Client: The target is a bacterial AAA domain protein: MRRRLDLAASLIAQPPLIFLDEPTTGLDPRTRGQMWDTIRELVATGSTVLLTTQYLDEADQLADRIAVIDRGRVVAEGTADELKASVGTTSLQLRIEDPEDTEDALTVIERVLGVRGSLSPEAARITAPMADADRVTDLLVTLREAGIHLTEMSVRQPSLDEVFLTITGHDAADQSMPEPEDGAGEKEKVNA

The starting design is a 64-residue minibinder: QRPPRLIVVMFLPPASAEEKLEEAIKVWRRLNGDDPLEFIFIFRDEEGRLVEIRYSLYDEEISQ

In silico complex, binder last:
Amino acid sequence: MRRRLDLAASLIAQPPLIFLDEPTTGLDPRTRGQMWDTIRELVATGSTVLLTTQYLDEADQLADRIAVIDRGRVVAEGTADELKASVGTTSLQLRIEDPEDTEDALTVIERVLGVRGSLSPEAARITAPMADADRVTDLLVTLREAGIHLTEMSVRQPSLDEVFLTITGHDAADQSMPEPEDGAGEKEKVNA
Amino acid sequence: QRPPRLIVVMFLPPASAEEKLEEAIKVWRRLNGDDPLEFIFIFRDEEGRLVEIRYSLYDEEISQ
């Protein structure tokens, strides 16, 4: 029952390859985290681990590489970061302290980054594409020189959820009515 | 000699355990240039319990 209990004995017999088929299915979050630690230790002690999962967060948290196989063909492969980069650019998200400065901030962003920012429905939050992290320093200096203050700054890359939506859209040949079109708000994976 | 890695494979649509095992062996072969001499396959049975099967080259002696 307990796979962790066998770790020392397994080290003597541990093969170079361990294949784990959906090892965390049905586990609560705490037990999943413990299983993740065990899996990481297997790799640290000398085995390559091939793990299958329906959980995107598991792939994102654990994988050195991810492969997506659709009907016997590899349709995507890479690190999580490589896959995320394939569907979109990294974006910069800023929250401006004084909402009256948001228009000036948009002008500064366009000048420094060379791209248009967008103001979100939440007042004073600006999102802009960021292809070159080195320009962020120039932007922050320019905003300060203009007297524009930030309450928050963050950098966001696309998620694996967005990668999977792109892969699914390329396979838009559906046999019947797709069941997942309720779309909005469906964050938790439903294993199919 | 290769550094050990954690590779995640996701199947669309879900695949049988045999199909998943076959793909895992192909990934290993691609990475190492030969078949695995020994590996462990761990999966869940119908009761949701983890089951372990150990494979070795000698288990394939009847393969012909």
């Amino acid at each position: 029952m307990r796979r962790r209990l066998d770790l020392a004995a397994s080290l003597i017999a541990q093969p170079p390859l361990i294949f784990l088929d959906e090892p965390t299915t049905g586990l609560d979050p705490r037990t999943r985290g413990q299983m993740w630690d065990t899996i990481r230790e297997l790799v640290a002690t000398g085995s390559t681990v091939l793990l299958t999962t329906q959980y995107l967060d598991e792939a994102d948290q654990l994988a050195d590489r991810i492969a997506v196989i659709d009907r016997g063909r590899v349709v995507a492969e890479g690190t999580a970061d490589e896959l995320k980069a394939s569907v979109g650019t990294t974006s910069l998200q800023l929250r401006i302290e004084d909402p009256e400065d948001t228009e000036d901030a948009l002008t500064v962003i366009e000048r420094v980054l060379g791209v248009r920012g967008s103001l979100s429905p939440e007042a004073a939050r600006i999102t802009a594409p960021m292809a070159d992290a080195d320009r962020v320093t120039d932007l922050l200096v320019t905003l300060r020189e203009a007297g524009i203050h930030l309450t928050e700054m963050s950098v966001r890359q696309p998620s694996l959820d967005e990668v999977f939506l792109t892969i699914t859209g390329h396979d838009a040949a559906d046999q019947s009515m797709p069941e997942p079109e309720d779309g909005a708000g469906e964050k938790e994976k439903v294993n199919a | 000699q290769r550094p050990p890695r954690l590779i995640v494979v996701m199947f669309l649509p879900p695949a049988s355990a045999e199909e998943k095992l076959e793909e895992a062996i192909k990934v290993w072969r691609r990475l190492n240039g030969d078949d695995p001499l020994e590996f462990i396959f761990i999966f869940r049975d119908e009761e949701g319990r983890l089951v372990e099967i150990r494979y070795s080259l000698y288990d394939e002696e009847i393969s012909q």

Where does it sit?

Consultant: Its first strand runs between target strands around Val49 and Ala67, and its second pairs with target Leu17 to Asp21. Its helix lies over target Phe19 and Ile69. The structures and binding effects discussed here all come from prediction, not from experiments.

Client: What about editing the binder's leucine 6 to phenylalanine and arginine 44 to tyrosine? Leu6, on the first strand, nestles among target Ile39, Val43, Val49 and Leu62; Arg44, on the second, hydrogen-bonds to target Pro23's backbone.

Consultant: Predicted binding is much weaker. Phe6 adds target Leu51, Tyr44 loses the hydrogen bond, and the binder shifts. Either crowding or the missing bond could be responsible.

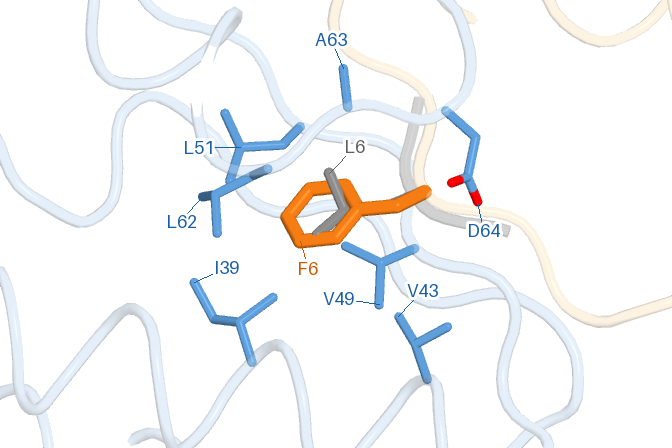
Leucine 6 to phenylalanine near target Ile39, Val43 and Leu62, with the old side chain gray, the new orange and target residues blue. Dashes in these pictures mark polar contacts in a single prediction; the text counts only contacts that most of the models share.

Client: And proline 14 to arginine, glutamate 23 to serine and isoleucine 42 to leucine? Pro14, in a loop, grazes target Gln54; Glu23, in the helix, touches target Ile69; Ile42, on the second strand, meets target Leu20.

Consultant: This variant is predicted to be strongly deleterious. Ser23 and Leu42 keep those contacts, while Arg14 finds no lasting partner. Losing proline may loosen the loop, but the contacts explain little.

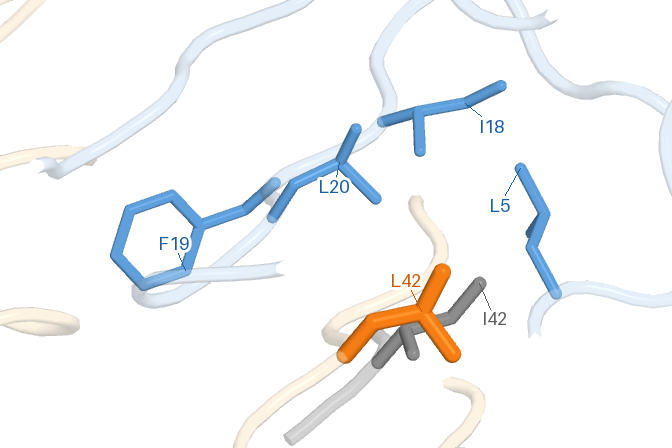
Isoleucine 42 to leucine beside target Ile18, Phe19 and Leu20.

Client: Take phenylalanine 11 to leucine with proline 36 to lysine. Phe11, on the first strand, covers target Thr52 and Ile69; Pro36, in a loop, touches target Leu17.

Consultant: Predicted binding is reduced. Leu11 reaches only target Thr52, and Lys36 holds nothing steadily. Both edits give up hydrophobic contact, a plausible cause.

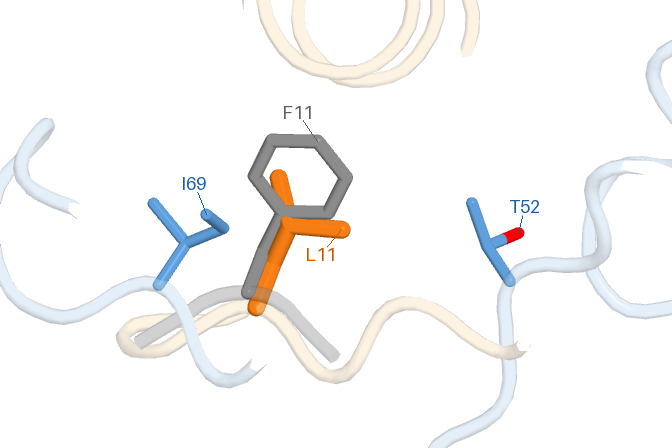
Phenylalanine 11 to leucine near target Thr52 and Ile69.

Client: How about leucine 12 to phenylalanine and phenylalanine 39 to serine? Leu12 ends the first strand against target Val68 and Phe164; Phe39, on the second, rests on target Leu17.

Consultant: The pair is predicted to be deleterious. Phe12 trades target Val68 for His170, Ser39 loses its contact, and the binder moves. Serine is probably too small and polar to cover a leucine, though either edit could matter.

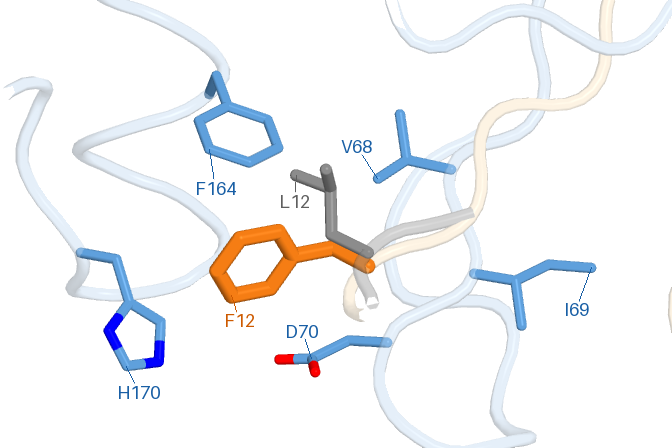
Leucine 12 to phenylalanine near target Val68, Phe164 and His170.

Client: What of arginine 5 to glutamate, isoleucine 7 to valine and valine 8 to isoleucine? Arg5 lies near target Arg65, just before the first strand. Within it, Ile7 touches target Leu50, and Val8 target Leu51, Ala59 and Ala63.

Consultant: Predicted binding is essentially unchanged, so the starting design stays. Glu5 removes a like-charge pairing, and the other two keep their contacts. Valine and isoleucine both suit strands, which may make them interchangeable here.

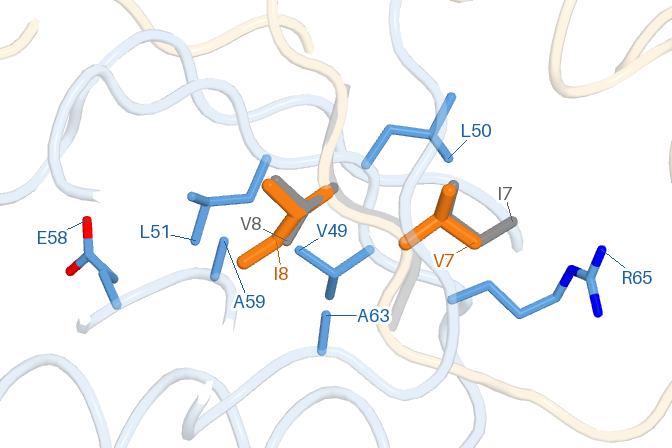
Valine 8 to isoleucine and isoleucine 7 to valine near target Leu50, Leu51 and Ala59.

Client: Suppose arginine 5 to glutamate comes with leucine 31 to arginine. Arg5 neighbors target Asp64 and Arg65; Leu31, in the helix, has no regular target partner.

Consultant: Predicted binding is improved, making this the best design so far. Glu5 keeps its backbone bonds and may relieve repulsion from target Arg65. Yet Arg31 brings a positive charge against that same residue, and the previous Glu5 variant is neutral, so the cause is unclear.

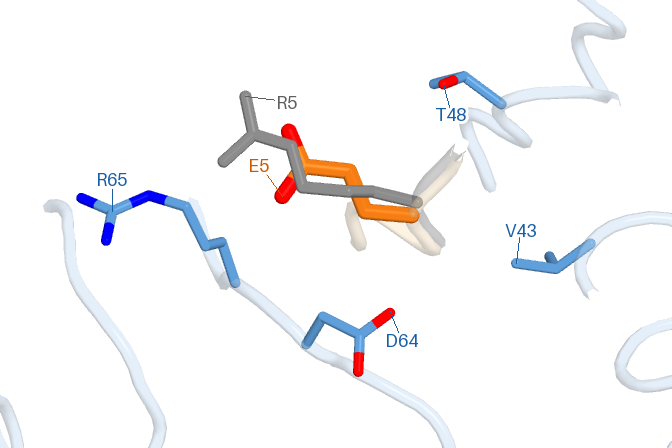
Arginine 5 to glutamate near target Thr48, Asp64 and Arg65.

Client: From that design, what about phenylalanine 11 to proline and leucine 50 to arginine? Phe11 leans on target Ile69; the binder's Leu50, on its third strand, brushes target Met35.

Consultant: Predicted binding is sharply reduced. Pro11 hardly reaches target Thr52 or Ile69, and Arg50 has no stable contact. Proline lacks both the ring's reach and a backbone hydrogen-bond donor, so it may unsettle the strand.

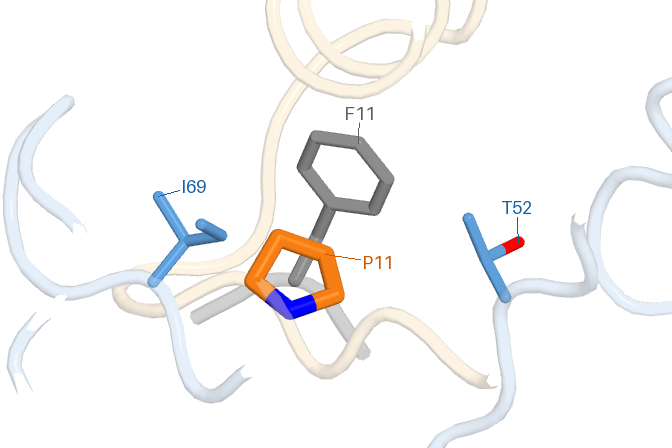
Phenylalanine 11 to proline beside target Thr52 and Ile69.

Client: And methionine 10 to aspartate with glutamate 52 to arginine? Met10, on the first strand, contacts target Thr53, Gln54 and Leu56; Glu52, on the third, skims target Arg2, Ser10 and Leu11.

Consultant: The prediction is for far weaker binding. Asp10 keeps its backbone bonds but exchanges those three contacts for target Phe164, while Arg52 touches target Ser10. A short, charged side chain in partly hydrophobic surroundings is a likely cost.

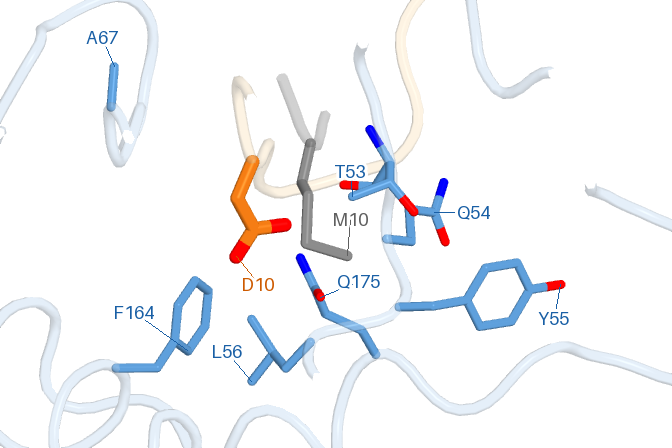
Methionine 10 to aspartate near target Thr53, Gln54, Leu56 and Phe164.

Client: Consider alanine 24 to methionine, glutamate 38 to proline and phenylalanine 41 to tyrosine. Ala24, in the helix, touches target Phe19. On the second strand, Glu38 grazes target Pro15 to Leu17, and Phe41 meets target Phe19 and Asp21.

Consultant: Together they are predicted to be deleterious. Met24 adds target Leu50 and Thr52, Tyr41 loses target Asp21, and Pro38 remains peripheral. Proline may distort the strand enough to outweigh the added packing.

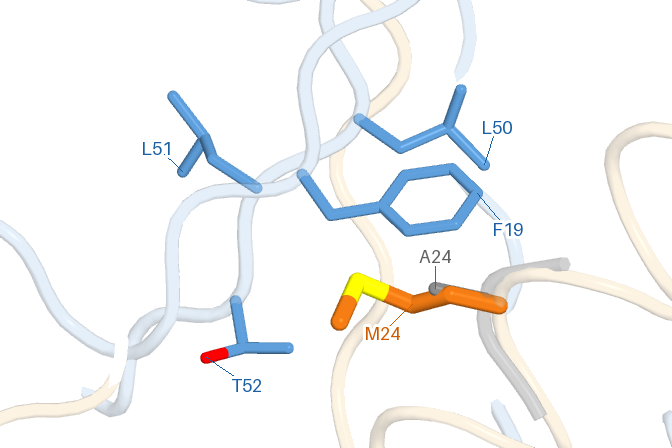
Alanine 24 to methionine near target Phe19, Leu50 and Thr52.

Client: What about arginine 44 to alanine and arginine 54 to leucine? Arg44 bonds to target Pro23's backbone; Arg54, on the third strand, has no consistent target contact.

Consultant: Predicted binding is weaker. Neither replacement engages the target. Alanine's side chain cannot donate a hydrogen bond, the most visible explanation, though Leu54 might affect the binder's own fold.

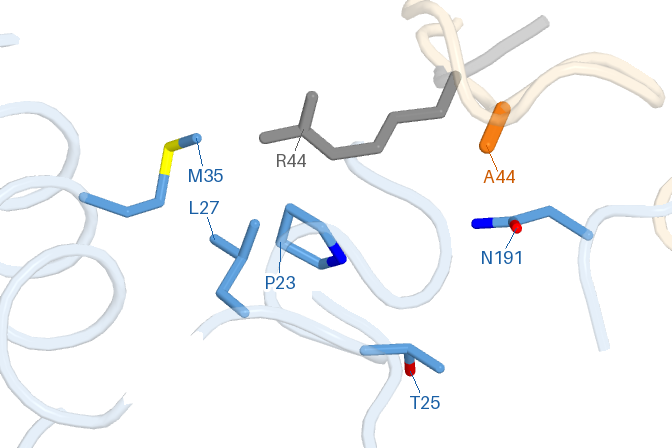
Arginine 44 to alanine near target Pro23, Thr25 and Leu27.

Client: And leucine 6 to phenylalanine with isoleucine 7 to valine? Leu6 occupies the pocket lined by target Ile39, Val43, Val49 and Leu62; Ile7 touches target Leu50.

Consultant: This variant is predicted to be deleterious. Phe6 swaps target Val49 for Leu51, while Val7 keeps its contacts. Both Phe6 variants fare worse, and Val7 appears in a neutral one, suggesting the ring fits poorly.

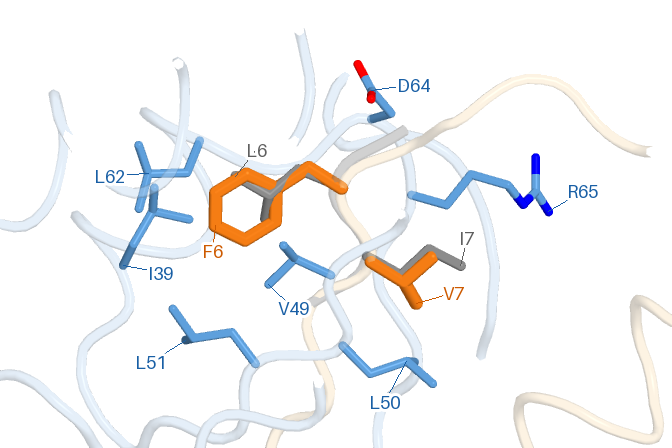
Leucine 6 to phenylalanine and isoleucine 7 to valine near target Ile39, Val49, Leu50 and Leu62.

Client: How about valine 27 to lysine, phenylalanine 39 to threonine and isoleucine 53 to tyrosine? Val27, in the helix, touches target Ala67; Phe39 covers target Leu17; Ile53, on the third strand, brushes target Arg2.

Consultant: Predicted binding is greatly reduced. Lys27 forms a salt bridge with target Glu77, Thr39 touches target Leu17 and bonds to its backbone, and Tyr53 lacks a steady partner. The new polar contacts may not repay the lost hydrophobic surface.

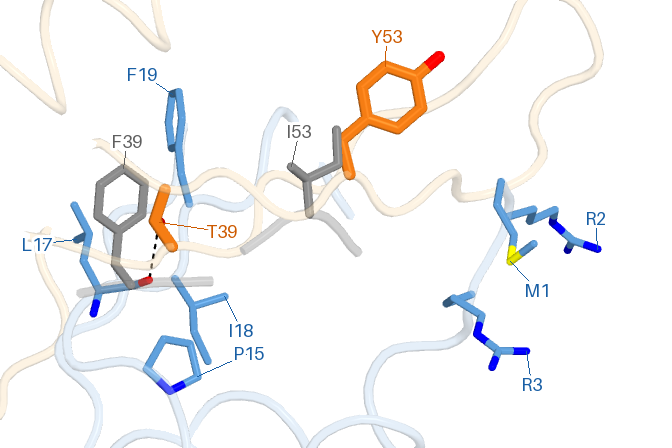
Phenylalanine 39 to threonine and isoleucine 53 to tyrosine near target Arg2, Leu17 and Phe19.

Client: What about alanine 24 to glycine and arginine 30 to leucine, both in the helix? Ala24 touches target Phe19; Arg30 forms a salt bridge with target Glu77.

Consultant: They are predicted to be strongly deleterious. No reliable binding arrangement emerges, so the new contacts are unknown. Glycine may destabilize the helix, and leucine cannot form a salt bridge.

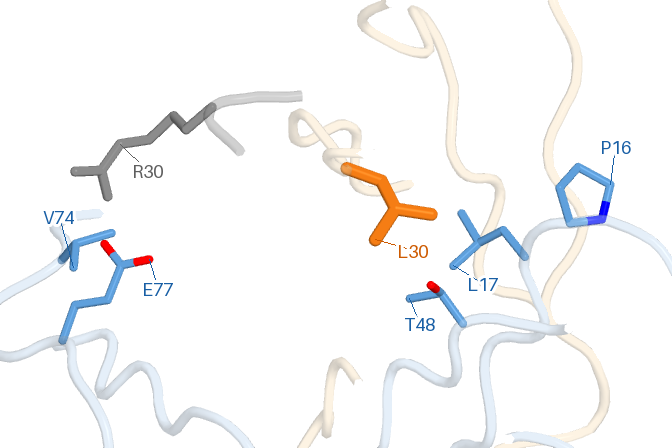
Arginine 30 to leucine, with the variant overlaid on the earlier design's pose, near target Val74 and Glu77.

Client: And lysine 20 to arginine with isoleucine 40 to valine? Lys20, in the helix, forms salt bridges with target Asp21 and Glu22; Ile40, on the second strand, touches target Pro15.

Consultant: Predicted binding is stronger, and this becomes the best design so far. Arg20 keeps both bridges and also packs against target Glu22; Val40 preserves the old contacts. Arginine's broad charged group may suit the acidic pair, though the two edits are not separated.

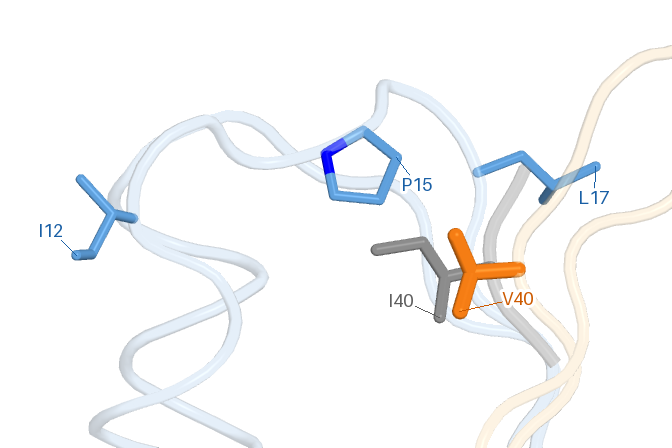
Isoleucine 40 to valine near target Ile12, Pro15 and Leu17.

Client: Take alanine 24 to methionine, phenylalanine 41 to tyrosine and isoleucine 42 to leucine. Ala24 touches target Phe19, Phe41 target Phe19 and Asp21, and Ile42 target Ile18 and Leu20.

Consultant: The combination is predicted to be beneficial, giving a new best design so far. Met24 adds target Leu50 and Thr52, Tyr41 hydrogen-bonds to target Asp21, and Leu42 trades target Ile18 for Leu11. Fuller packing and the new bond probably help. All three also appear in poorer variants, so accompanying edits seem to matter, perhaps especially the absence of Pro38.

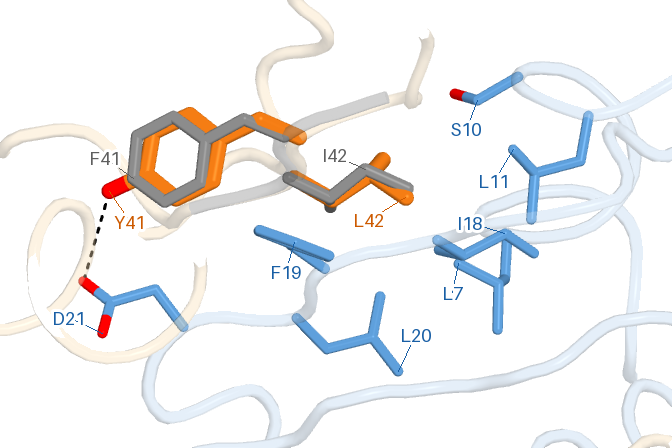
Isoleucine 42 to leucine and phenylalanine 41 to tyrosine near target Leu11, Phe19, Leu20 and Asp21.

Client: What of proline 4 to lysine, tyrosine 41 to lysine and arginine 44 to alanine? Pro4, in the opening loop, touches target Val43 and Gly46; Tyr41 engages target Phe19 and Asp21; Arg44 bonds to target Pro23.

Consultant: Predicted binding is much weaker. Lys4 retains only target Gly46, Lys41 scarcely reaches target Phe19, and Ala44 loses the bond. These losses probably add up.

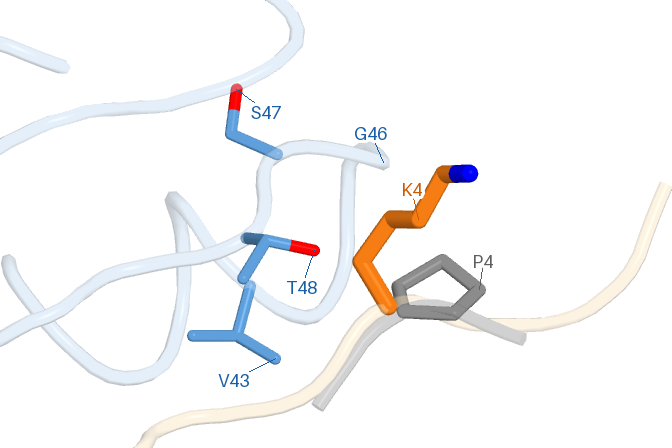
Proline 4 to lysine near target Val43 and Gly46.

Client: And glutamate 38 to asparagine with tyrosine 41 to arginine? Glu38 skims target Leu17; Tyr41 stacks against target Phe19 and bonds to target Asp21.

Consultant: This is predicted to be highly deleterious. Asn38 stays marginal, while Arg41 only grazes target Phe19 and forms no salt bridge with target Asp21. As with lysine, positive charge seems a poor substitute for the ring.

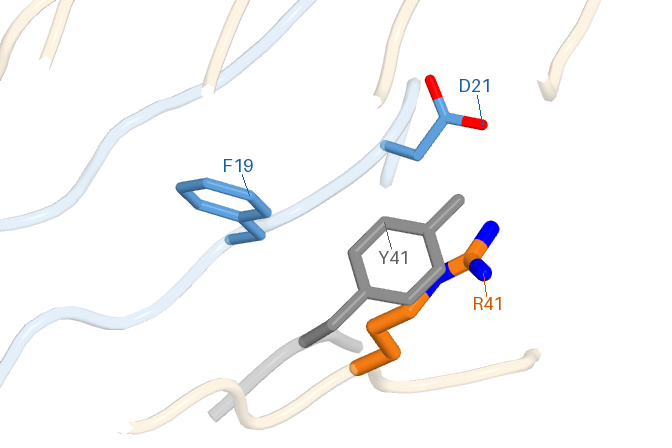
Tyrosine 41 to arginine beside target Phe19 and Asp21.

Client: How about isoleucine 7 to valine and valine 40 to histidine? They touch target Leu50 and Pro15, respectively.

Consultant: The variant is predicted to be neutral and is not carried forward. Both retain their contacts and strand pairing, suggesting that the backbone matters more here than the exact side chain.

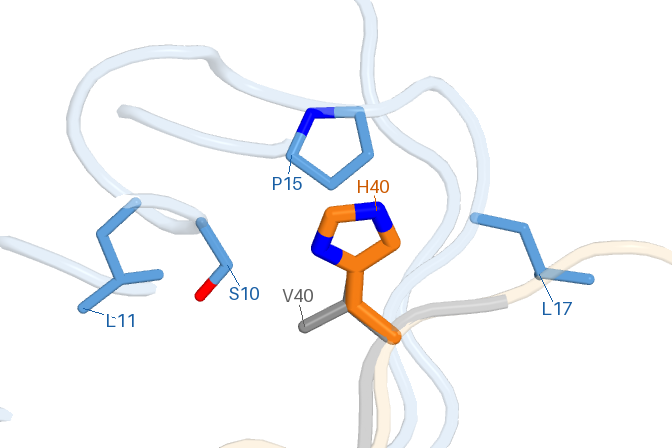
Valine 40 to histidine near target Pro15 and Leu17.

Client: Which design is best overall?

Consultant: The one carrying Glu5, Arg20, Met24, Arg31, Val40, Tyr41 and Leu42. Its modelled interface is confident, and its predicted binding is far stronger than the starting design's. Its sequence is: QRPPELIVVMFLPPASAEERLEEMIKVWRRRNGDDPLEFVYLFRDEEGRLVEIRYSLYDEEISQ

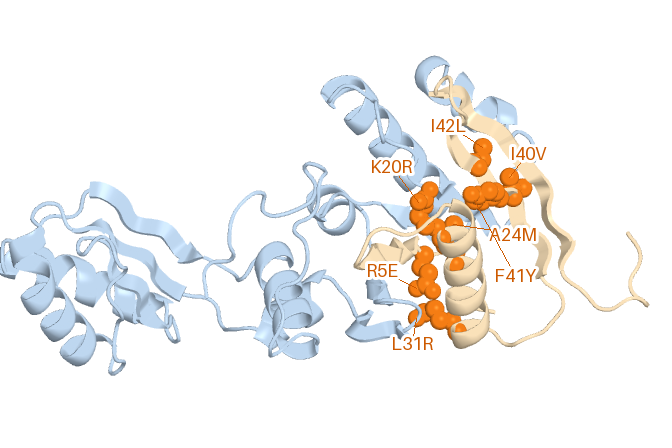
The final complex, with the target pale blue, the binder pale orange and side chains that differ from the start as orange spheres.

Client: So what does this target want?

Consultant: The predictions favor two paired binder strands, at positions 5 to 12 and 40 to 42, supported by hydrophobic side chains. They favor leucine at 6 in the target's Ile39 pocket, methionine at 10, phenylalanine at 11 and 39, and leucine at 12. Around target Phe19, Asp21 and Glu22, the preferred binder combination is Arg20, Met24, Tyr41 and Leu42, with Arg44 bonding to target Pro23. Binder positions 7, 8 and 40 appear more tolerant.

They disfavor a ring at 6, proline in the strands, glycine at 24, small polar residues at 39, and charged replacements at 10, 27 or 41. Since every variant combines edits, each preference remains an inference.